The target was the helicase BlpT.

Target sequence: MEDKELITNATQLLSELNKSFQSCKQGRADDIRLQELQNTTLQELKKAEKLNNSILIDLEKFYQRTSLLIGLGSLKLNDQARTAWRNYDKFHYEHVKHVLTLYGPVFGF

Starting nanobody, numbered sequentially along the chain: QLQLVESGGGLVQAGGSMRLSCAASRNVGRDVMGWHRQAPGKQRELVAKITATVTEYADSVKGRFTISRDNTKNTVYLQMNSLKVEDTAVYYCAAWDVGTQRLYWGQGTQVTVSS

The predicted pose of the binder on its target:
């Protein structure tokens, strides 16, 4: 997957997660945390002109922290948000984790 | 389809230390792993949770407990230091499978802290 395509796909998937999350968020602490993670990550993706280590690290931080909030957390996601998260998880595993794994010691994955 | 088996519980004096282990029946490197506890007459509460690299703790255990994982052994640990009587509970290992969005629990291990 080319760098511009990866950034575009990540942006589309995170935008869909953010959109679906709006319909089910309840203003609790974990909702606020997830909203801030999404906002920050989307802002960094919007600035990105090319894939680099900084963007890969931002996507991995987003993935790990969001996984923590959704898994074993108090977030109430509707079916649409769960689907959007599953779609991002699949994209992240196939395209972001793969790159991070190839550079293992540098990224620690 | 995931089995979790806790071990390492028992009796310990206040101020002491104990390490719990949770063995998983498959690779859990992608799972969100955690420890919960349930004291007599109370609701089960989150103690600690971990992804591959990010951790979170309940306020009541910060600075005393450490969650960690060894992916080569499919095992998650809870190191408990400076134990208090209030830490007495059944401790449960939990796993959240990101792909299937399913929650799995172990059967629990008793931790008893005596004064």
């Amino acid at each position: 997957m080319e760098d511009k395509e990866l950034i575009t796909n990540a942006t589309q998937l995170l935008s869909e997660l953010n959109k679906s999350f709006q319909s089910c968020k309840q203003g609790r602490a974990d909702d606020i945390r997830l909203q801030e993670l999404q906002n920050t990550t989307l802002q960094e993706l919007k600035k990105a002109e090319k894939l680099n280590n900084s963007i890969l690290i931002d996507l991995e931080k987003f993935y790990q922290r969001t996984s923590l909030l959704i898994g074993l957390g108090s977030l109430k996601l509707n079916d649409q948000a769960r689907t959007a998260w599953r779609n991002y998880d699949k994209f992240h595993y196939e395209h972001v984790k793969h790159v991070l794994t190839l550079y293992g010691p540098v990224f620690g994955f | 389809q995931l089995q979790l088996v806790e071990s390492g519980g028992g009796l310990v004096q206040a101020g002491g230390s104990m390490r719990l282990s949770c063995a998983a029946s498959r690779n859990v490197g992608r799972d969100v792993m955690g420890w919960h506890r349930q004291a007599p007459g109370k609701q089960r509460e989150l103690v600690a949770k971990i992804t591959a690299t990010v951790t979170e703790y309940a306020d009541s255990v910060k600075g005393r407990f450490t969650i960690s994982r060894d992916n080569t052994k499919n095992t998650v640990y809870l190191q408990m230091n400076s134990l208090k009587v209030e830490d007495t509970a059944v401790y449960y290992c939990a796993a959240w499978d990101v792909g299937t969005q399913r929650l799995y629990w172990g059967q629990g291990t008793q931790v008893t802290v005596s004064s």

However plausible they seem, the structures and binding effects described here were computed, and none was measured.

The first mutant, Val32Leu in CDR1 of the nanobody, scored below the starting sequence. Val32 had rested against Ser67, Leu68, Gly71 and Leu72 of the target, where a helix gives way to a loop. With leucine, no reliable binding arrangement emerged. The replacement preserved hydrophobic character but lengthened the side chain and moved its branch point, which suggests that shape mattered here. The starting nanobody remained the parent sequence, the basis for the next replacement and comparison.

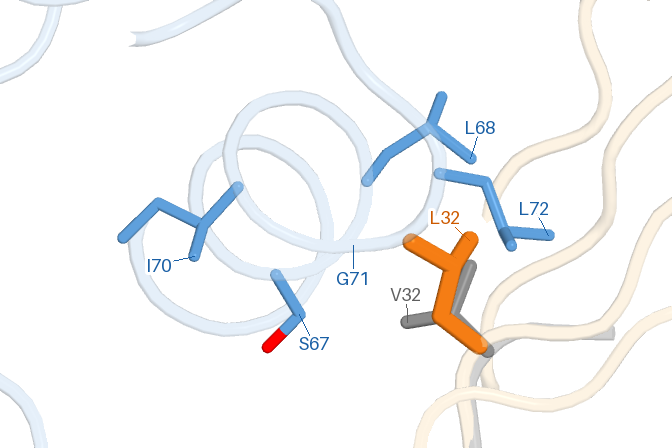
Val32Leu overlaid on the parent pose near target Ser67, Leu68, Gly71 and Leu72, with the old side chain gray, the new one orange and target residues blue. These views use one predicted model apiece and draw its polar contacts as dashes; the description keeps to bonds found in a majority of the models.

Val32Phe was also inferior by the score. The aromatic mutant could not be placed on the target with confidence, so its contacts were unknown. Taken with the leucine result, this pointed to a site with room for valine and little more, where added nonpolar bulk was probably an obstacle.

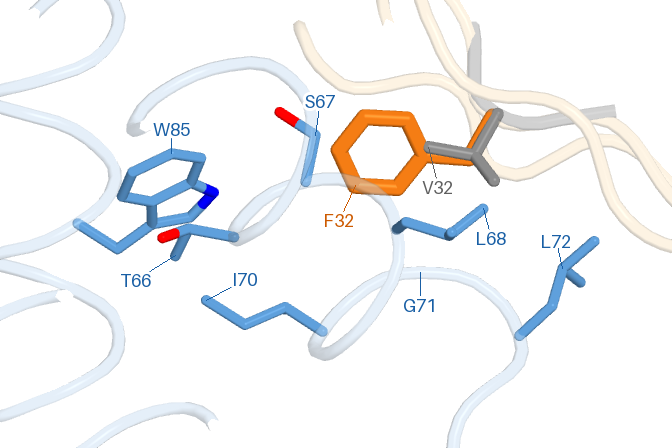
Val32Phe overlaid on the parent pose, with target Ser67, Leu68, Leu72 and Trp85.

Arg30Lys, also in CDR1, was expected to reduce affinity. The arginine had formed a salt bridge with target Asp89 while lying against target Tyr93; the lysine mutant gave no dependable model of the complex. Positive charge alone was apparently insufficient. Arginine ends in a flat guanidinium group that can donate several hydrogen bonds and lie along an aromatic ring, a combination that lysine reproduces poorly.

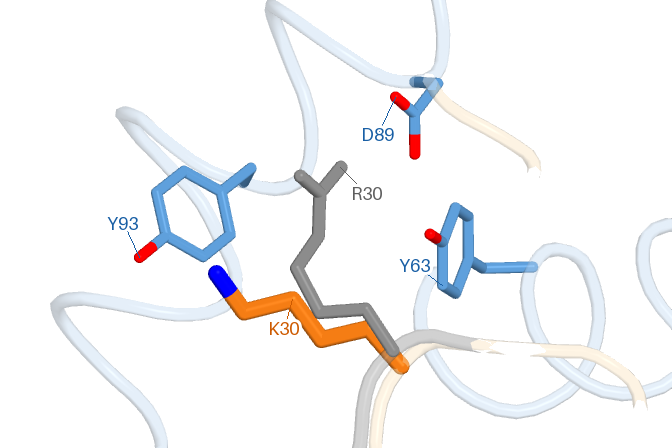
Arg30Lys superimposed on the parent pose beside target Tyr63, Asp89 and Tyr93.

The Arg30Tyr mutant scored below the parent sequence as well, and its position on the target was uncertain. Tyrosine could in principle offer a flat surface to target Tyr93, but it has no positive charge to pair with Asp89. The site seemed to need both properties, and Arg30 was retained.

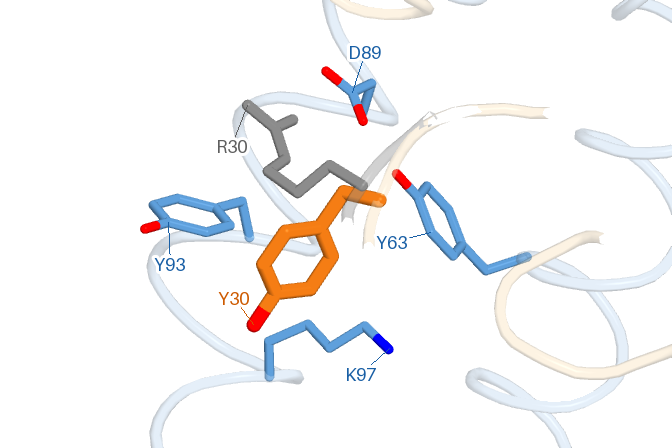
Arg30Tyr superimposed on the parent pose among target Tyr63, Asp89, Tyr93 and Lys97.

In CDR3, Val98Thr proved superior by the score. Valine had packed against target Asp89, whereas threonine made only glancing contact with that residue and with target Tyr63 and Ser67. These contacts did not explain the gain. The two side chains are nearly the same shape, and one possibility is that a hydroxyl was more easily accommodated than a methyl group beside the carboxylate. This mutant became the parent sequence.

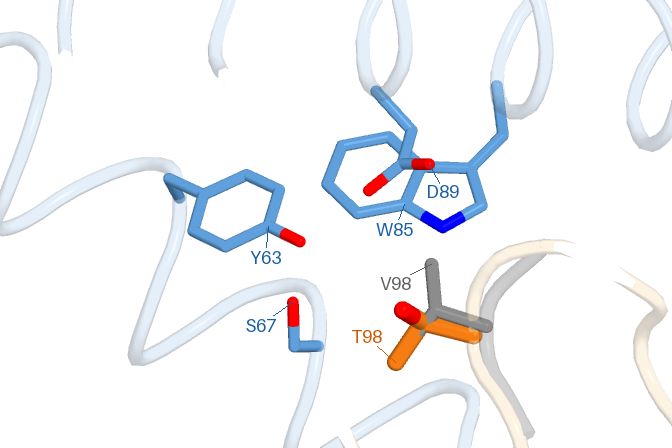
Val98Thr with target Tyr63, Ser67, Trp85 and Asp89.

Val54Leu, a replacement in CDR2, was expected to enhance affinity. In the model of the current parent sequence, Val54 packed only against target Leu68. Leucine kept that contact and also reached target Gln64, Arg65 and Phe109, while elsewhere the nanobody's Arg30 gained a hydrogen bond to target Tyr63. The longer side chain probably covered more surface, since even glutamine and arginine offer nonpolar methylene groups for packing. Leu54 was carried forward together with Thr98.

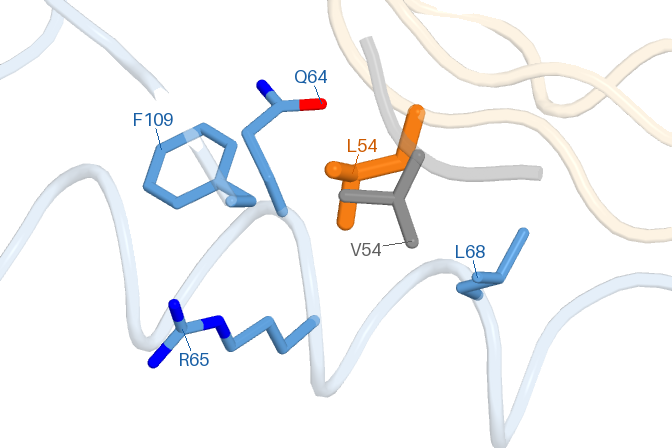
Val54Leu with target Gln64, Arg65, Leu68 and Phe109.

Against this new parent sequence, Arg30Trp was far inferior by the score. Arginine had now been engaging the target in three ways, through a hydrogen bond to Tyr63, the salt bridge to Asp89 and packing with Tyr93. No trustworthy complex was obtained with tryptophan. Its indole is flat and can donate a hydrogen bond, but it is bulky and neutral, and presumably could not stand in for the ion pair.

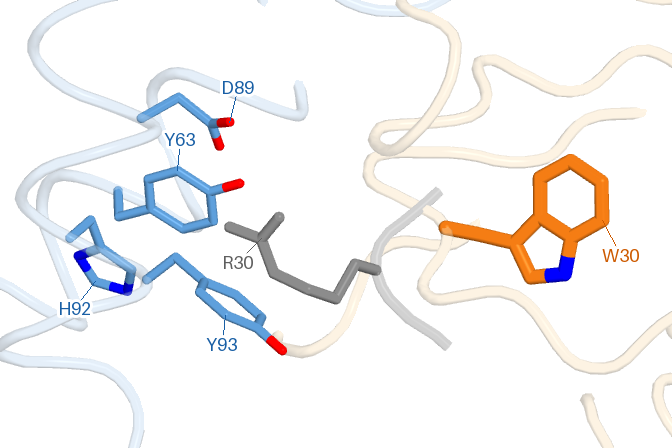
Arg30Trp laid over the parent pose near target Tyr63, Asp89, His92 and Tyr93.

Leu54Trp scored far below the parent sequence. Where leucine had fitted among target Gln64, Arg65, Leu68 and Phe109, the contacts of tryptophan could not be assigned with confidence. The order of preference, with leucine ahead of both valine and tryptophan, suggested an optimum in size or shape that a rigid double ring overshot.

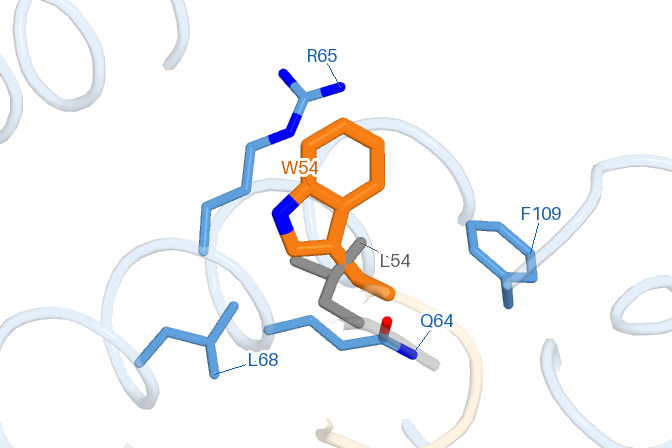
Leu54Trp beside target Gln64, Arg65, Leu68 and Phe109.

A large reduction in affinity was expected for Arg30Asn. The arginine's interactions with target Tyr63, Asp89 and Tyr93 gave way to a poorly defined complex. Asparagine forms hydrogen bonds readily, but it is short and uncharged, and polarity without reach or charge appeared to be of little use at this position.

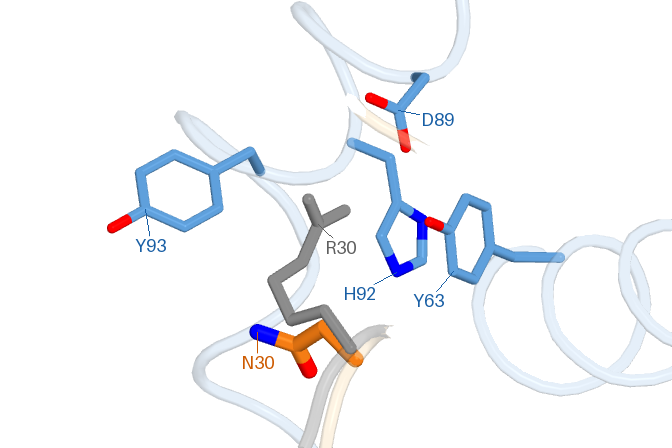
Arg30Asn laid over the parent pose with target Tyr63, Asp89, His92 and Tyr93.

Thr98Asp was likewise far inferior by the score. In the parent sequence threonine lay against target Asp89, and the mutant yielded no convincing mode of binding. The replacement would have brought two carboxylates together, making repulsion a likely cause. Among the residues tried at position 98, the neutral polar one was preferred to both the nonpolar and the acidic one.

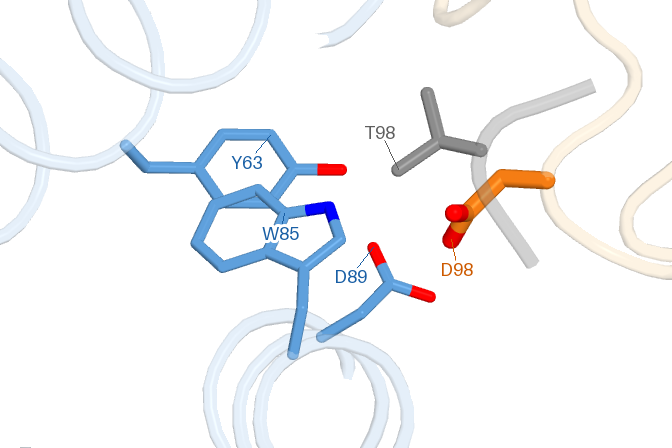
Thr98Asp overlaid on the parent pose near target Tyr63, Trp85 and Asp89.

The CDR1 mutant Met33Thr scored about level with the parent sequence. Both side chains merely grazed target Leu72. A packing contact between the nanobody's Glu56 and target Leu68 disappeared without evident cost. Position 33 seemed to contribute little directly to the interface, and methionine was kept.

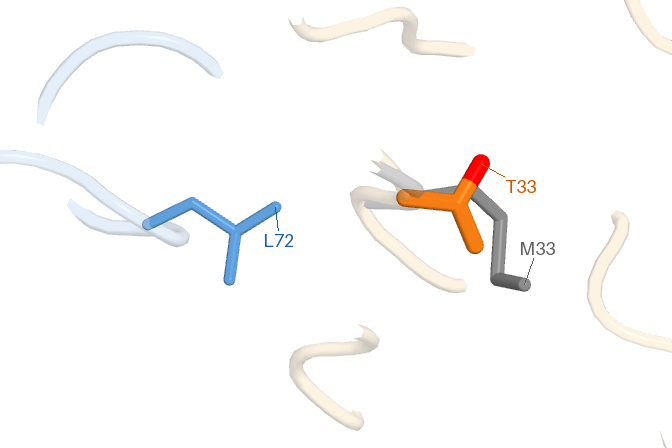
Met33Thr next to target Leu72.

Thr51Phe, in CDR2, scored far above the parent sequence. Threonine had made a hydrogen bond to target Gln64 and touched Leu68. Phenylalanine gave up that bond and spread across Tyr63, Gln64, Ser67 and Leu68, which lie on neighboring turns of one target helix. A broad ring covering this face probably repaid the loss, because a polar group must shed water to form an interfacial hydrogen bond and the net benefit can be small.

The surrounding contacts shifted too. The nanobody's Val32 gained packing with target Leu68, and its Thr98 formed a hydrogen bond to target Asp89. Nanobody Ala52 exchanged a backbone hydrogen bond to target Gln64 for a packing contact. Meanwhile Arg30 lost its bond to target Tyr63, and Leu54 no longer packed against target Leu68. The improvement may therefore have reflected a resettling of the interface as well as the ring itself. Phe51 joined Leu54 and Thr98 in the parent sequence.

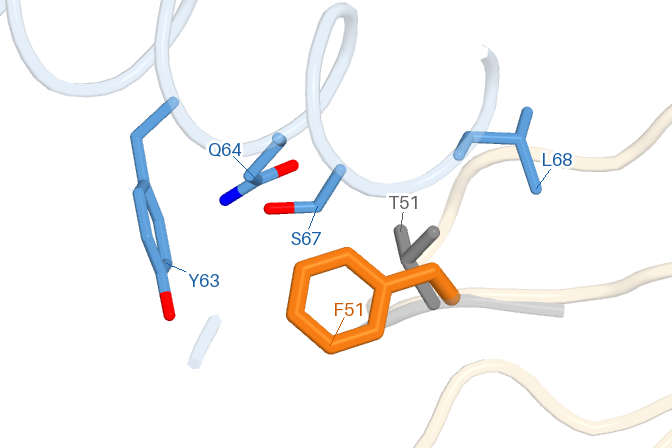
Thr51Phe with target Tyr63, Gln64, Ser67 and Leu68.

Leu103Thr, in CDR3, was expected to leave affinity essentially unchanged. Neither residue did more than brush target Leu72, although the nanobody's Lys49 lost its packing against that leucine in the mutant. Such indifference to a smaller, more polar side chain was consistent with a position at the rim of the interface. The replacement was not adopted.

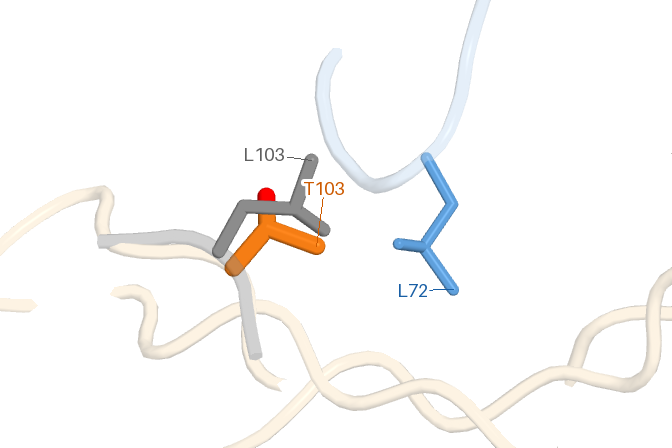
Leu103Thr next to target Leu72.

The score scarcely distinguished Val28Ile from the parent sequence. This CDR1 position made no persistent contact with the target as either valine or isoleucine, so the added carbon presumably had nothing on the target to act upon. Val28 stayed.

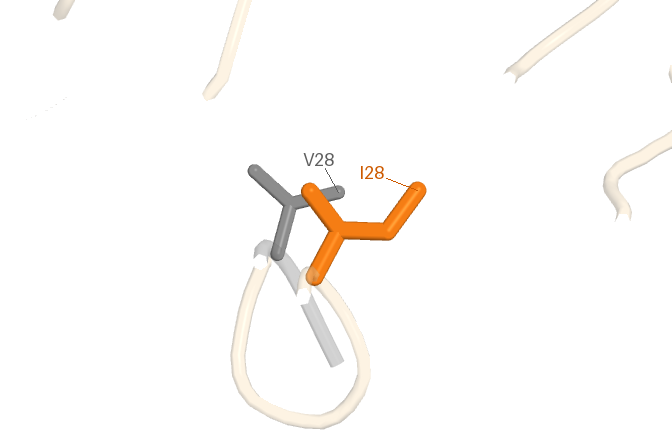
Val28Ile, with no target residue near enough to be drawn.

Trp96Tyr, in CDR3, also scored on a par with the parent sequence. This position did lie within the interface, and tyrosine packed against target Ile70, Gly71 and Leu72 just as tryptophan had. Either aromatic side chain seemed able to cover this stretch, with no special need for the indole. In the absence of a gain, tryptophan was retained.

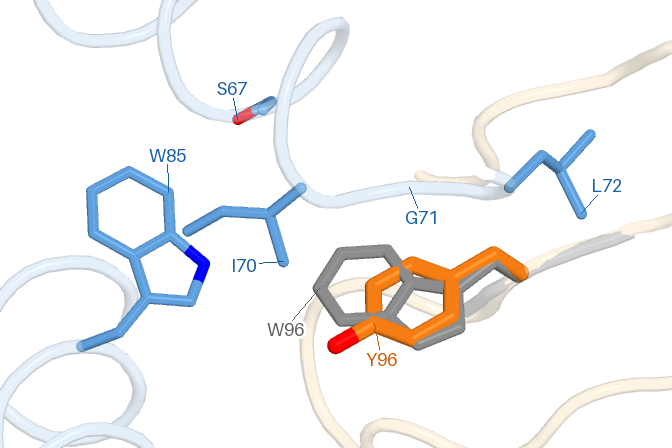
Trp96Tyr among target Ser67, Ile70, Gly71, Leu72 and Trp85.

Arg30Ile was expected to reduce affinity sharply. Isoleucine made no lasting contact with the target, so both the salt bridge to Asp89 and the packing with Tyr93 were forfeited. The nanobody also lost the hydrogen bond from its Thr98 to target Asp89 and the packing of its Ala52 against target Gln64. New hydrogen bonds joined nanobody Asp31 to target Tyr63 and nanobody Lys49 to target Ser74, and Leu103 settled against target Leu72, but these evidently did not compensate. As with the other replacements of Arg30, the likely deficit was the combination of charge, length and flatness.

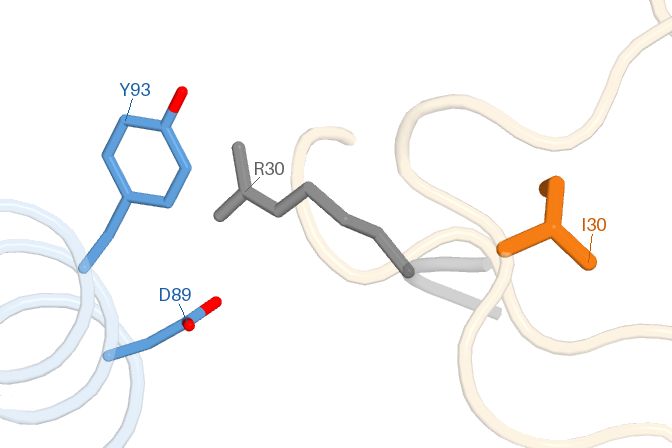
Arg30Ile with target Asp89 and Tyr93.

The CDR2 replacement Glu56Phe scored far below the parent sequence. Glutamate had formed a salt bridge with target Arg33, and the mutant could not be positioned reliably. An aromatic ring can associate with arginine when the geometry permits, but here it was apparently no substitute for an opposite charge. Glu56 was kept.

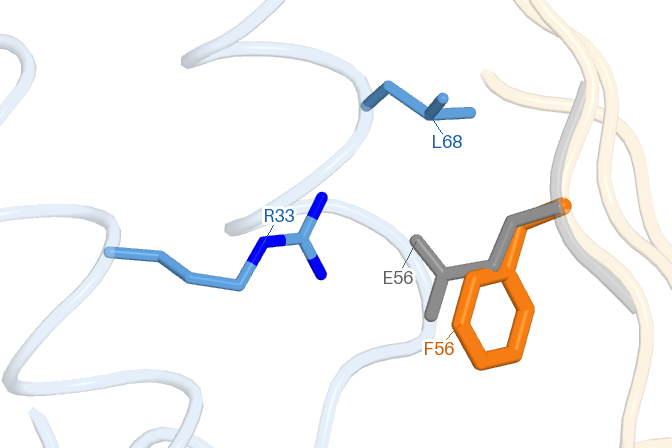
Glu56Phe superimposed on the parent pose near target Arg33 and Leu68.

Met33Tyr was inferior by the score and was set aside. Tyrosine, like methionine, only skimmed target Leu72, so the local contacts offered no explanation. Farther away, the nanobody's Arg69 gained a hydrogen bond to the backbone of target Gly108, while Thr98 lost its bond to target Asp89. Since the smaller threonine had been tolerated at position 33, the bulky ring may have disturbed the interface indirectly.

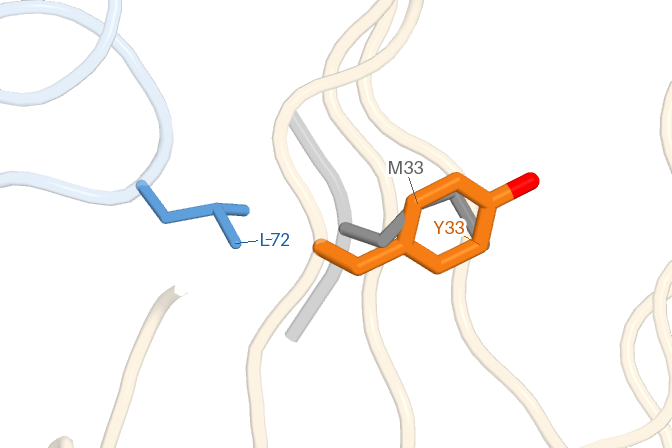
Met33Tyr next to target Leu72.

The best design of the series was thus Thr51Phe/Val54Leu/Val98Thr, which scored far above the starting nanobody and had a confidently predicted interface.

Final sequence: QLQLVESGGGLVQAGGSMRLSCAASRNVGRDVMGWHRQAPGKQRELVAKIFATLTEYADSVKGRFTISRDNTKNTVYLQMNSLKVEDTAVYYCAAWDTGTQRLYWGQGTQVTVSS

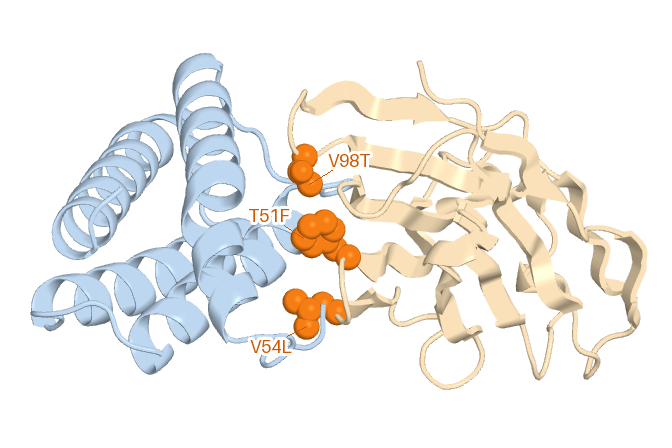
The whole final complex, with the target pale blue, the nanobody pale orange and the side chains of Phe51, Leu54 and Thr98 as orange spheres.

Overall, the predictions favored a binder that covered the target's helix and loop from Tyr63 to Leu72 with nonpolar side chains of well-matched size. This meant phenylalanine at position 51 across the helix face, leucine at 54 against target Gln64 and Arg65, a compact valine at 32, and an aromatic residue, tryptophan or tyrosine, at 96. In the final model the nanobody's His36, Lys49 and Ala94 also packed around target Leu72, and its Lys49 and Gln101 made hydrogen bonds to the target backbone, although none of these positions was varied.

Around that patch, the predictions favored complementary charges: arginine at 30 for target Asp89 and Tyr93, and glutamate at 56 for target Arg33, supported by a neutral threonine at 98 beside target Asp89. They weighed against every tested substitute for Arg30, even lysine, and against phenylalanine at 56, aspartate at 98, larger residues at 32, tryptophan at 54 and tyrosine at 33. Modest replacements at the peripheral positions 28, 33 and 103 made little difference to predicted affinity.